Client: A phenylalanine sits on a helix of my target, a DUF695 domain-containing protein from Eubacteriales, right beside a second one. What does a minibinder need at that site?

The target sequence is: MSVLDRNVIDFGHEDDDKVTLCISDHIPWDSEILRAHLEVLQDKVNDYLDYIASGQIYEDFGGNGKTPNIKIIFCHKPTKEVEFFLNKIKETVINNEYTFEWIYRPV

The starting binder is: NENLEDEPKLPPSPEIFDKFELWVKLSESGDPEDQKEAEKVKKELDKLMDKYIKERKEIMKKRIELYEKLRQ

Modelled complex:
Amino acid sequence: MSVLDRNVIDFGHEDDDKVTLCISDHIPWDSEILRAHLEVLQDKVNDYLDYIASGQIYEDFGGNGKTPNIKIIFCHKPTKEVEFFLNKIKETVINNEYTFEWIYRPV
Amino acid sequence: NENLEDEPKLPPSPEIFDKFELWVKLSESGDPEDQKEAEKVKKELDKLMDKYIKERKEIMKKRIELYEKLRQ
């Protein structure tokens, strides 16, 4: 399951203070597909935000009262320009009182 | 879903993507004049994205309030 799969939570887990929903992004940061890559990532994040707002997250993962967190796991390290874009997504998510992060995991 | 057009996306619009792509292209150029233009384009992009973020916050606030009422 990955960023290309619409209407699907790739996976999630509960921590002490958070319920984390993960996006698996395996797409290379290739300039020829950069716009399309960011569009599908945007759509996936929006799907997660809708899932959280509906309350379905607590039915599926538990953790009532814990803060929703969206975490993107990248196989390919974001560029500086992509990080600018990700920081704007983060600002939007935080303004809805959720948290947002990403990590680079090359395997 | 066709109804996704009724609310702002993250990031929101063709204009934002157009400016983002232009910014990336200018930033990769070795021409000093392109670097100056890149800074200008980035500032315009930042303003457009901030406007969209404010609009998205309002939509999501209304959604959360609706779901909270439905749960009572």

Consultant: The binder meets the site with two helices and an N-terminal loop. Every structure and outcome here is a computed prediction, with no lab measurement behind it. Each trial is compared with the working design, meaning the best binder so far.

Client: Does binding rise after the swaps F20W and Y67A?

Consultant: No, it is predicted to fall sharply. The binder's Phe20, on helix 1, nestles among target Leu34, Leu38, Glu81 and Phe85, while its Tyr67, on helix 2, lies against target Ala53 and Ser54. The variant cannot be placed reliably. Tryptophan may be too bulky, or alanine too small, but the effects cannot be separated.

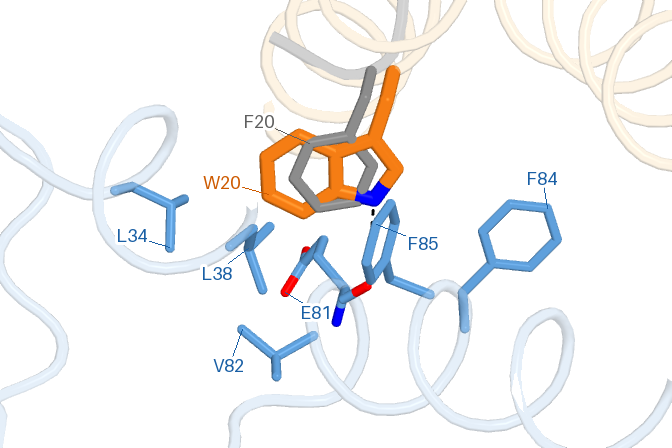
F20W near target Leu34, Leu38, Glu81 and Phe85, with the old side chain gray, the new one orange and target residues blue. The close-ups each come from a single predicted structure, whose polar contacts are dashed; the text follows the consensus of the predictions, so the two can differ.

Client: Should M49F be considered a gain-of-binding variant?

Consultant: Yes, it gains predicted binding. On binder helix 2, Met49 touches target Phe85 and Lys88. Phenylalanine keeps both and reaches target Phe84 too, so it probably suits the paired aromatic rings better. Although binder Asp50 loses its salt bridge to target Lys88, M49F joins the working design.

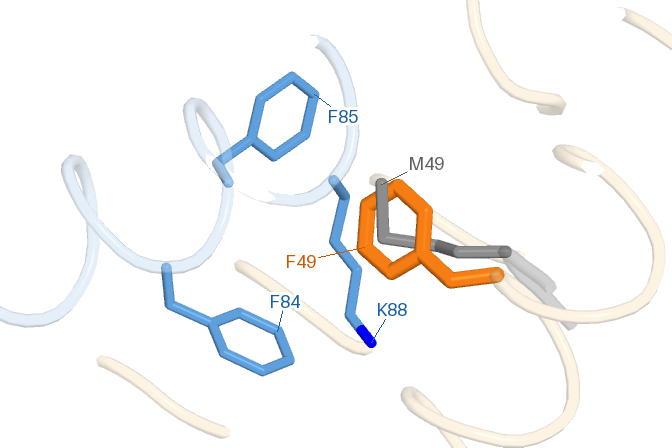
M49F beside target Phe84, Phe85 and Lys88.

Client: If the working design acquires D46T, which way would binding move?

Consultant: Steeply downward, the prediction says. Asp46, on binder helix 2, rests against target Phe84 and forms a salt bridge with target Lys88. Threonine has no charge to offer, which may be why the binder settles elsewhere, with Thr46 just grazing target Glu32 and Ile33.

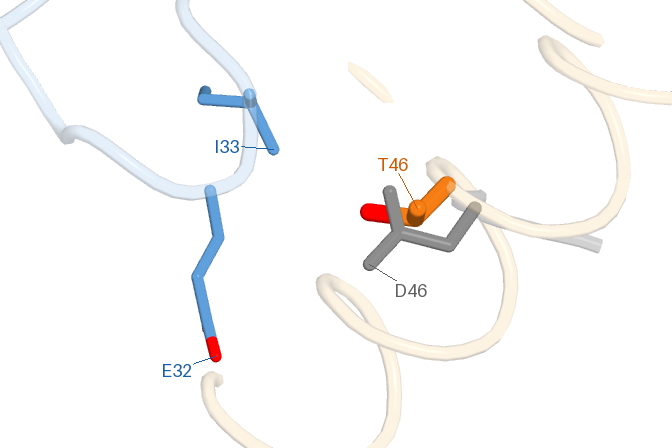
D46T with target Glu32 and Ile33.

Client: Is binding impaired by P14D?

Consultant: No, predicted binding is preserved. Pro14, on binder helix 1, hardly reaches target Arg35, whereas aspartate forms a salt bridge with it. Binder Asp18 and Glu21 already pair with that arginine, so another acid may add little. The swap is not kept.

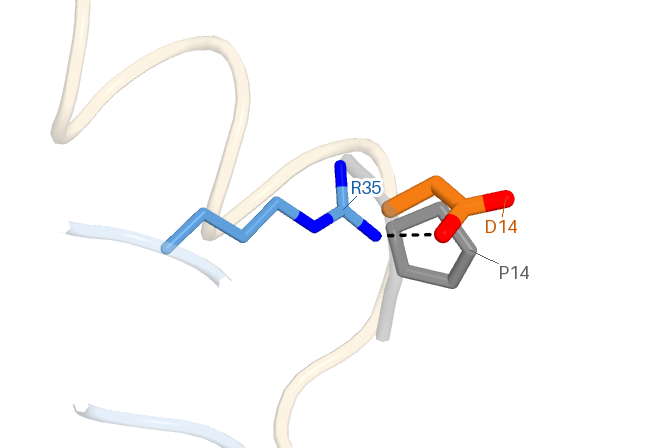
P14D beside target Arg35.

Client: Does binding rise after K9F and R71K?

Consultant: Yes, it is predicted to rise greatly. Lys9, in the binder's loop, has no lasting partner, but phenylalanine there lies across target Leu49, Asp50 and Ala53. Its loop neighbors Pro8 and Leu10 gain contacts too. On binder helix 2, Arg71 hydrogen-bonds to the backbone of target Ser54, while lysine only brushes that area. The new ring looks the likelier cause, though neither swap is tested alone. Both are carried forward.

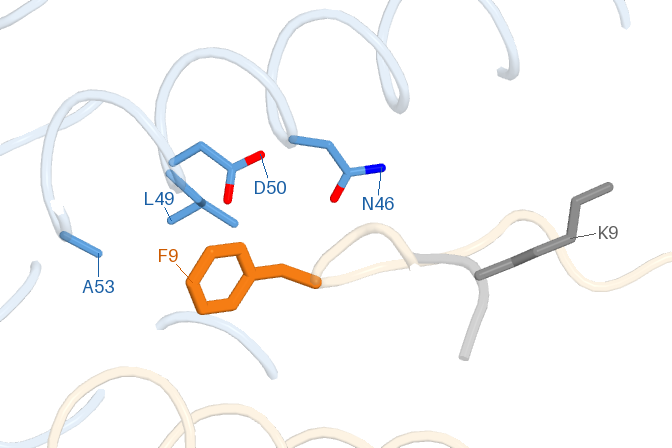
K9F with target Asn46, Leu49, Asp50 and Ala53.

Client: Does Y52W count as a gain-of-binding variant?

Consultant: No, it loses modelled binding. Tyr52, on binder helix 2, hydrogen-bonds to target Gln42. Tryptophan lacks the hydroxyl and leans on target Thr92 instead, while binder Met60 loses touch with target Val93 and Tyr98. The extra bulk apparently fails to repay those losses, and Tyr52 stays.

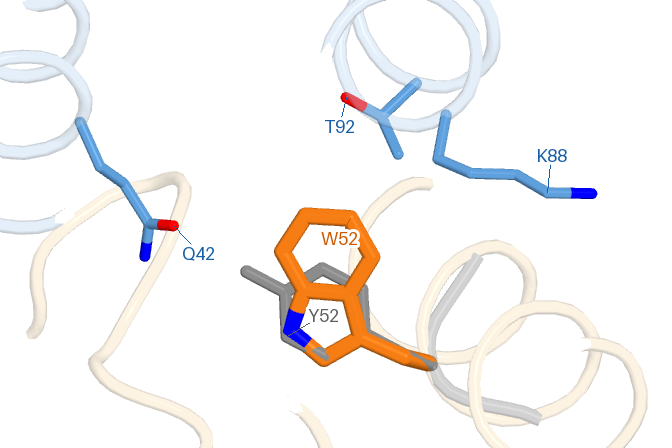
Y52W among target Gln42, Lys88 and Thr92.

Client: Suppose the working design takes on F49V. Where would binding go?

Consultant: Far downward, by prediction. Binder Phe49 spans target Phe84, Phe85 and Lys88, and with valine no convincing bound arrangement emerges. A short, branched side chain probably cannot reach a surface that methionine touches and phenylalanine covers more fully.

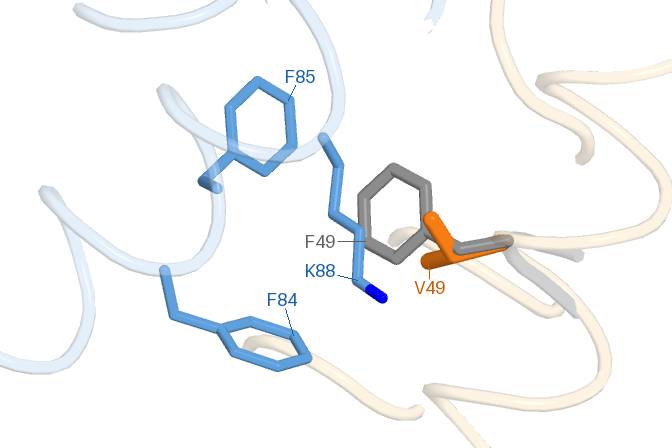
F49V with target Phe84, Phe85 and Lys88.

Client: Do F17Y and D46I together impair binding?

Consultant: Yes, computed binding is impaired. Phe17, on binder helix 1, normally sits among target Arg35, Leu38, Glu39 and Phe85, and binder Asp46 pairs with target Lys88. The variant docks differently, its Tyr17 against target Leu4, Arg6 and Val40 and its Ile46 against target Glu32 and Ile33. The move echoes D46T, suggesting that the lost charge matters, but the added hydroxyl may contribute.

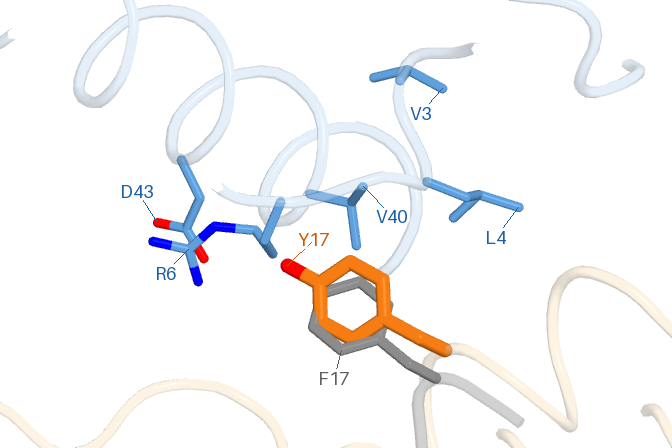
F17Y with target Leu4, Arg6 and Val40.

Client: Tell me whether binding rises after L45N.

Consultant: No, it is expected to fall a long way. Leu45, on binder helix 2, presses against target Phe84, while asparagine makes no stable contact. Neighboring binder Asp46 also slips off that ring. A polar amide is probably a poor replacement for leucine's greasy surface here.

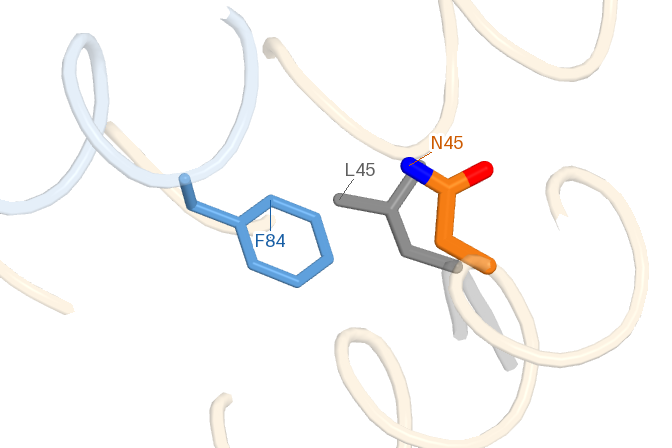
L45N beside target Phe84.

Client: Should F20I with R56Y be considered a gain-of-binding variant?

Consultant: No, it loses heavily in predicted binding. At binder position 20, isoleucine retains target Leu38 and Phe85 but gives up Leu34 and Glu81. On binder helix 2, Arg56 only skims target Thr92, whereas tyrosine contacts target Thr92, Val93 and Asn96, hydrogen-bonding to the last. Those additions may fail to offset the missing ring at 20, though either swap could do harm.

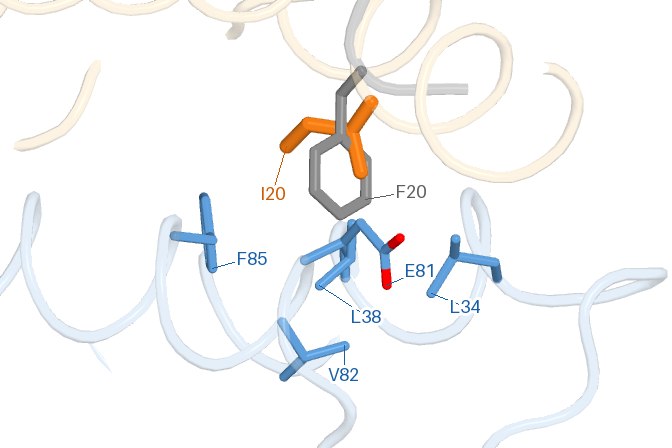
F20I among target Leu34, Leu38, Glu81 and Phe85.

Client: If F20I comes with L45A instead, which direction would binding move?

Consultant: Strongly downward, as modelled. Binder Ile20 again reaches only target Leu38 and Phe85, and binder Ala45 still touches target Phe84, though with less side chain to offer. As in the previous trial, binder Glu21 loses its salt bridge to target Arg35. That casts suspicion on F20I without isolating it.

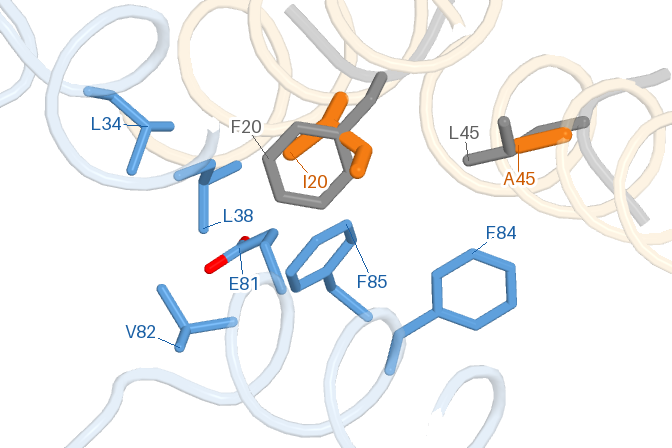
F20I and L45A with target Leu34, Leu38, Glu81, Phe84 and Phe85.

Client: Is binding impaired by L10G and K71S?

Consultant: Yes, severely, according to the prediction. In the binder's loop, Leu10 hydrogen-bonds through its backbone to target Gln42 and Asn46 and lays its side chain on target Leu49 and Thr92. Glycine keeps only a faint touch on the first two. Serine at binder position 71 loses lysine's already marginal contacts. A looser loop without its hydrophobic anchor is the more plausible cause, though the swaps are not separated.

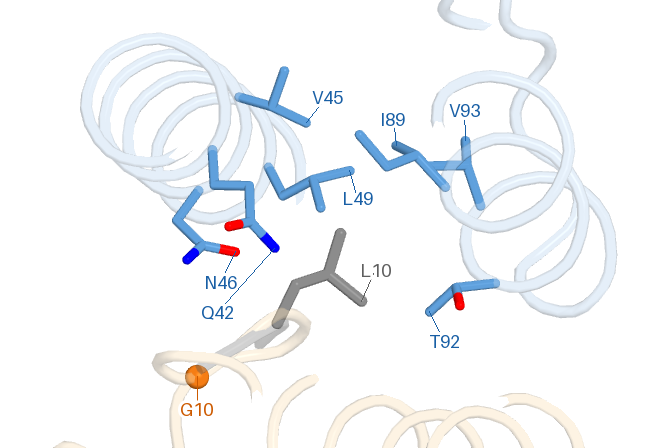
L10G with target Gln42, Asn46, Leu49 and Thr92.

Client: Does binding rise after W23K and F49Y?

Consultant: No, modelled binding falls sharply. Trp23, on binder helix 1, covers target Glu81 and Phe84; lysine forms a salt bridge with the former and still touches the latter. At binder position 49, tyrosine keeps target Phe85 and Lys88 but leaves Phe84, reaching Thr92 and hydrogen-bonding to Gln42. The binder shifts, and its Phe9 comes off target Leu49 and Asp50. The new polar contacts may come at the cost of the overall fit, with neither swap singled out.

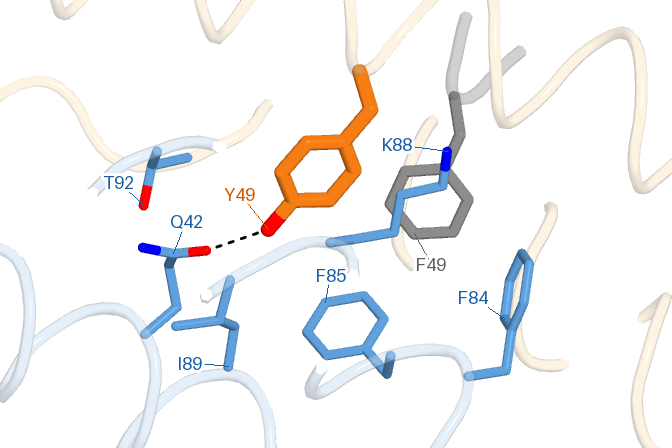
F49Y with target Gln42, Phe84, Phe85, Lys88 and Thr92.

Client: Is W23A a gain-of-binding variant?

Consultant: No, it is predicted to lose binding. Alanine cannot reach target Glu81 and Phe84 as the binder's tryptophan does, and binder Lys42 also parts from Phe84. A new hydrogen bond from binder Glu28 to target Ser31 seems too little to make up for uncovering the ring.

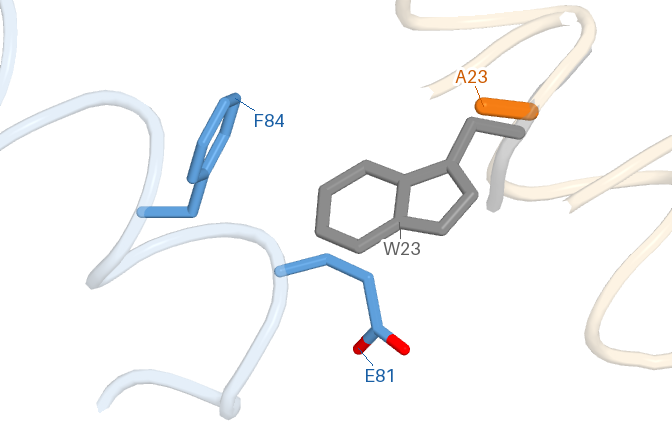
W23A beside target Glu81 and Phe84.

Client: Were the working design to acquire R56V, where would binding move?

Consultant: Probably nowhere; the prediction stays about flat. Valine settles against target Thr92, which binder Arg56 scarcely meets, and binder Leu10 gains contacts while binder Ile53 loses target Lys88. The arginine appears dispensable, but with no clear benefit the swap is left out.

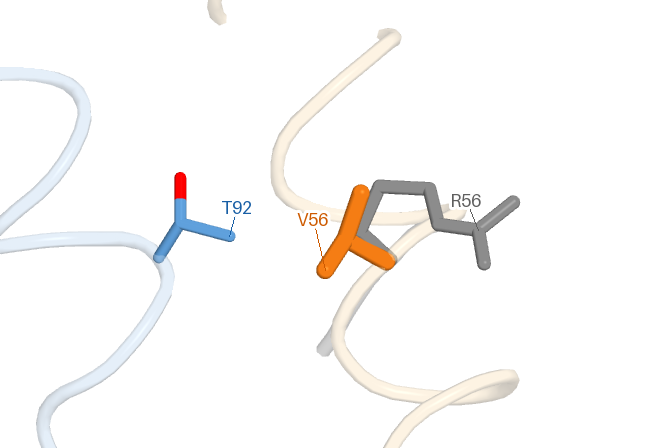
R56V beside target Thr92.

Client: Does K42D impair binding?

Consultant: Yes, predicted binding is greatly impaired. Lys42, on binder helix 2, lies against target Phe84. Aspartate keeps that contact and even adds a salt bridge to target Lys88, so its own contacts don't explain the drop. The cost may be indirect: binder Asp46 and Phe49 both leave target Phe84, and binder Val24 leaves target Leu34.

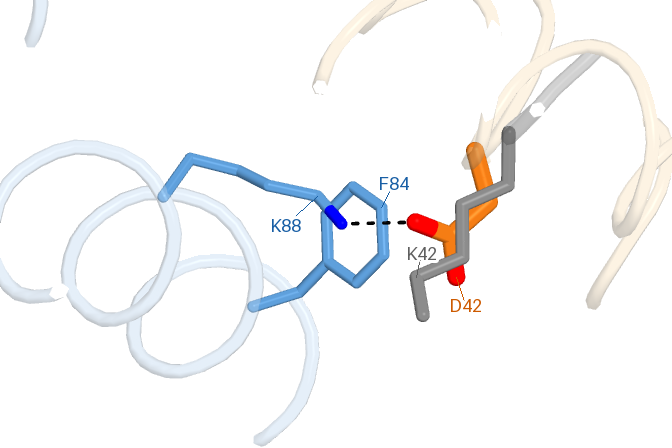
K42D with target Phe84 and Lys88.

Client: Does binding rise after W23Y and K57P?

Consultant: No, it is computed to fall. Tyrosine at binder position 23 keeps tryptophan's partners, target Glu81 and Phe84. Lys57, on binder helix 2, rests on target Thr92, whereas proline only grazes target Asn95 and Asn96. Proline may distort the helix, or the smaller ring may cover less, and this pairing cannot tell us which. Neither swap is kept.

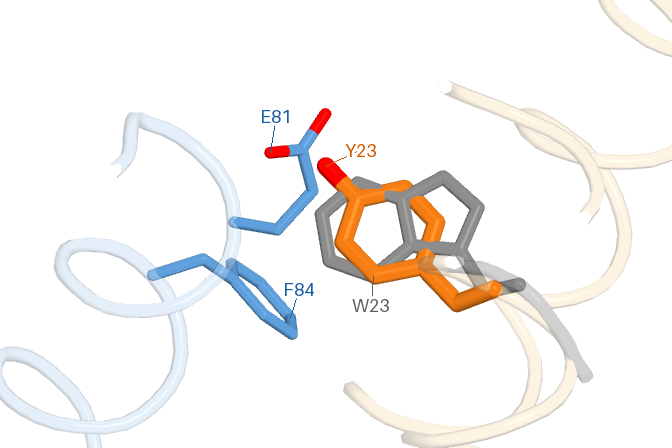
W23Y beside target Glu81 and Phe84.

Client: Which design comes out best overall?

Consultant: The one carrying M49F, K9F and R71K. Its predicted binding is far better than the starting binder's, and its interface is modelled with confidence.

Its sequence is: NENLEDEPFLPPSPEIFDKFELWVKLSESGDPEDQKEAEKVKKELDKLFDKYIKERKEIMKKRIELYEKLKQ

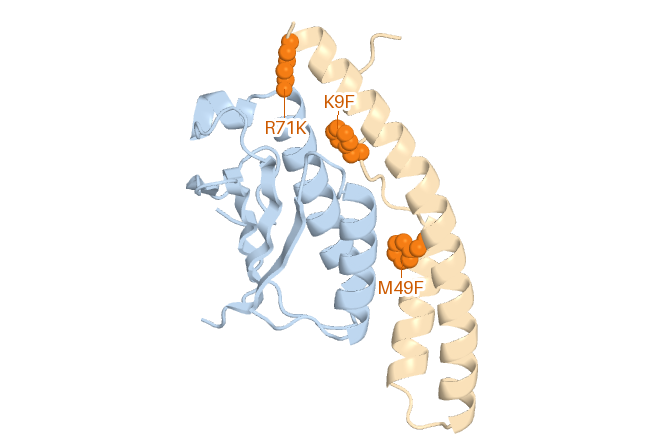
The whole final complex, with the target pale blue, the binder pale orange and the side chains changed by K9F, M49F and R71K as orange spheres.

Client: So what does this target want from a binder?

Consultant: The predictions favor generous hydrophobic cover around target Phe84 and Phe85. On the binder, that means phenylalanine at 49, leucine at 45 and tryptophan at 23, each supported by a single swap. Binder Phe17 and Phe20 extend the patch toward target Leu38, and binder Phe9 and Leu10 appear to anchor the loop around target Leu49, although the evidence for those four comes from paired swaps.

Among polar binder residues, the predictions favor keeping Asp46 opposite target Lys88, Lys42 beside target Phe84, and Tyr52 bonded to target Gln42. Binder positions 14 and 56 look more forgiving, tolerating aspartate and valine respectively. The changes to avoid are shrinking the hydrophobic anchors or making them polar, assuming a bigger ring fits better, and possibly placing proline within helix 2. An added salt bridge or hydrogen bond is not enough to improve predicted binding here, especially when the surrounding packing is disturbed.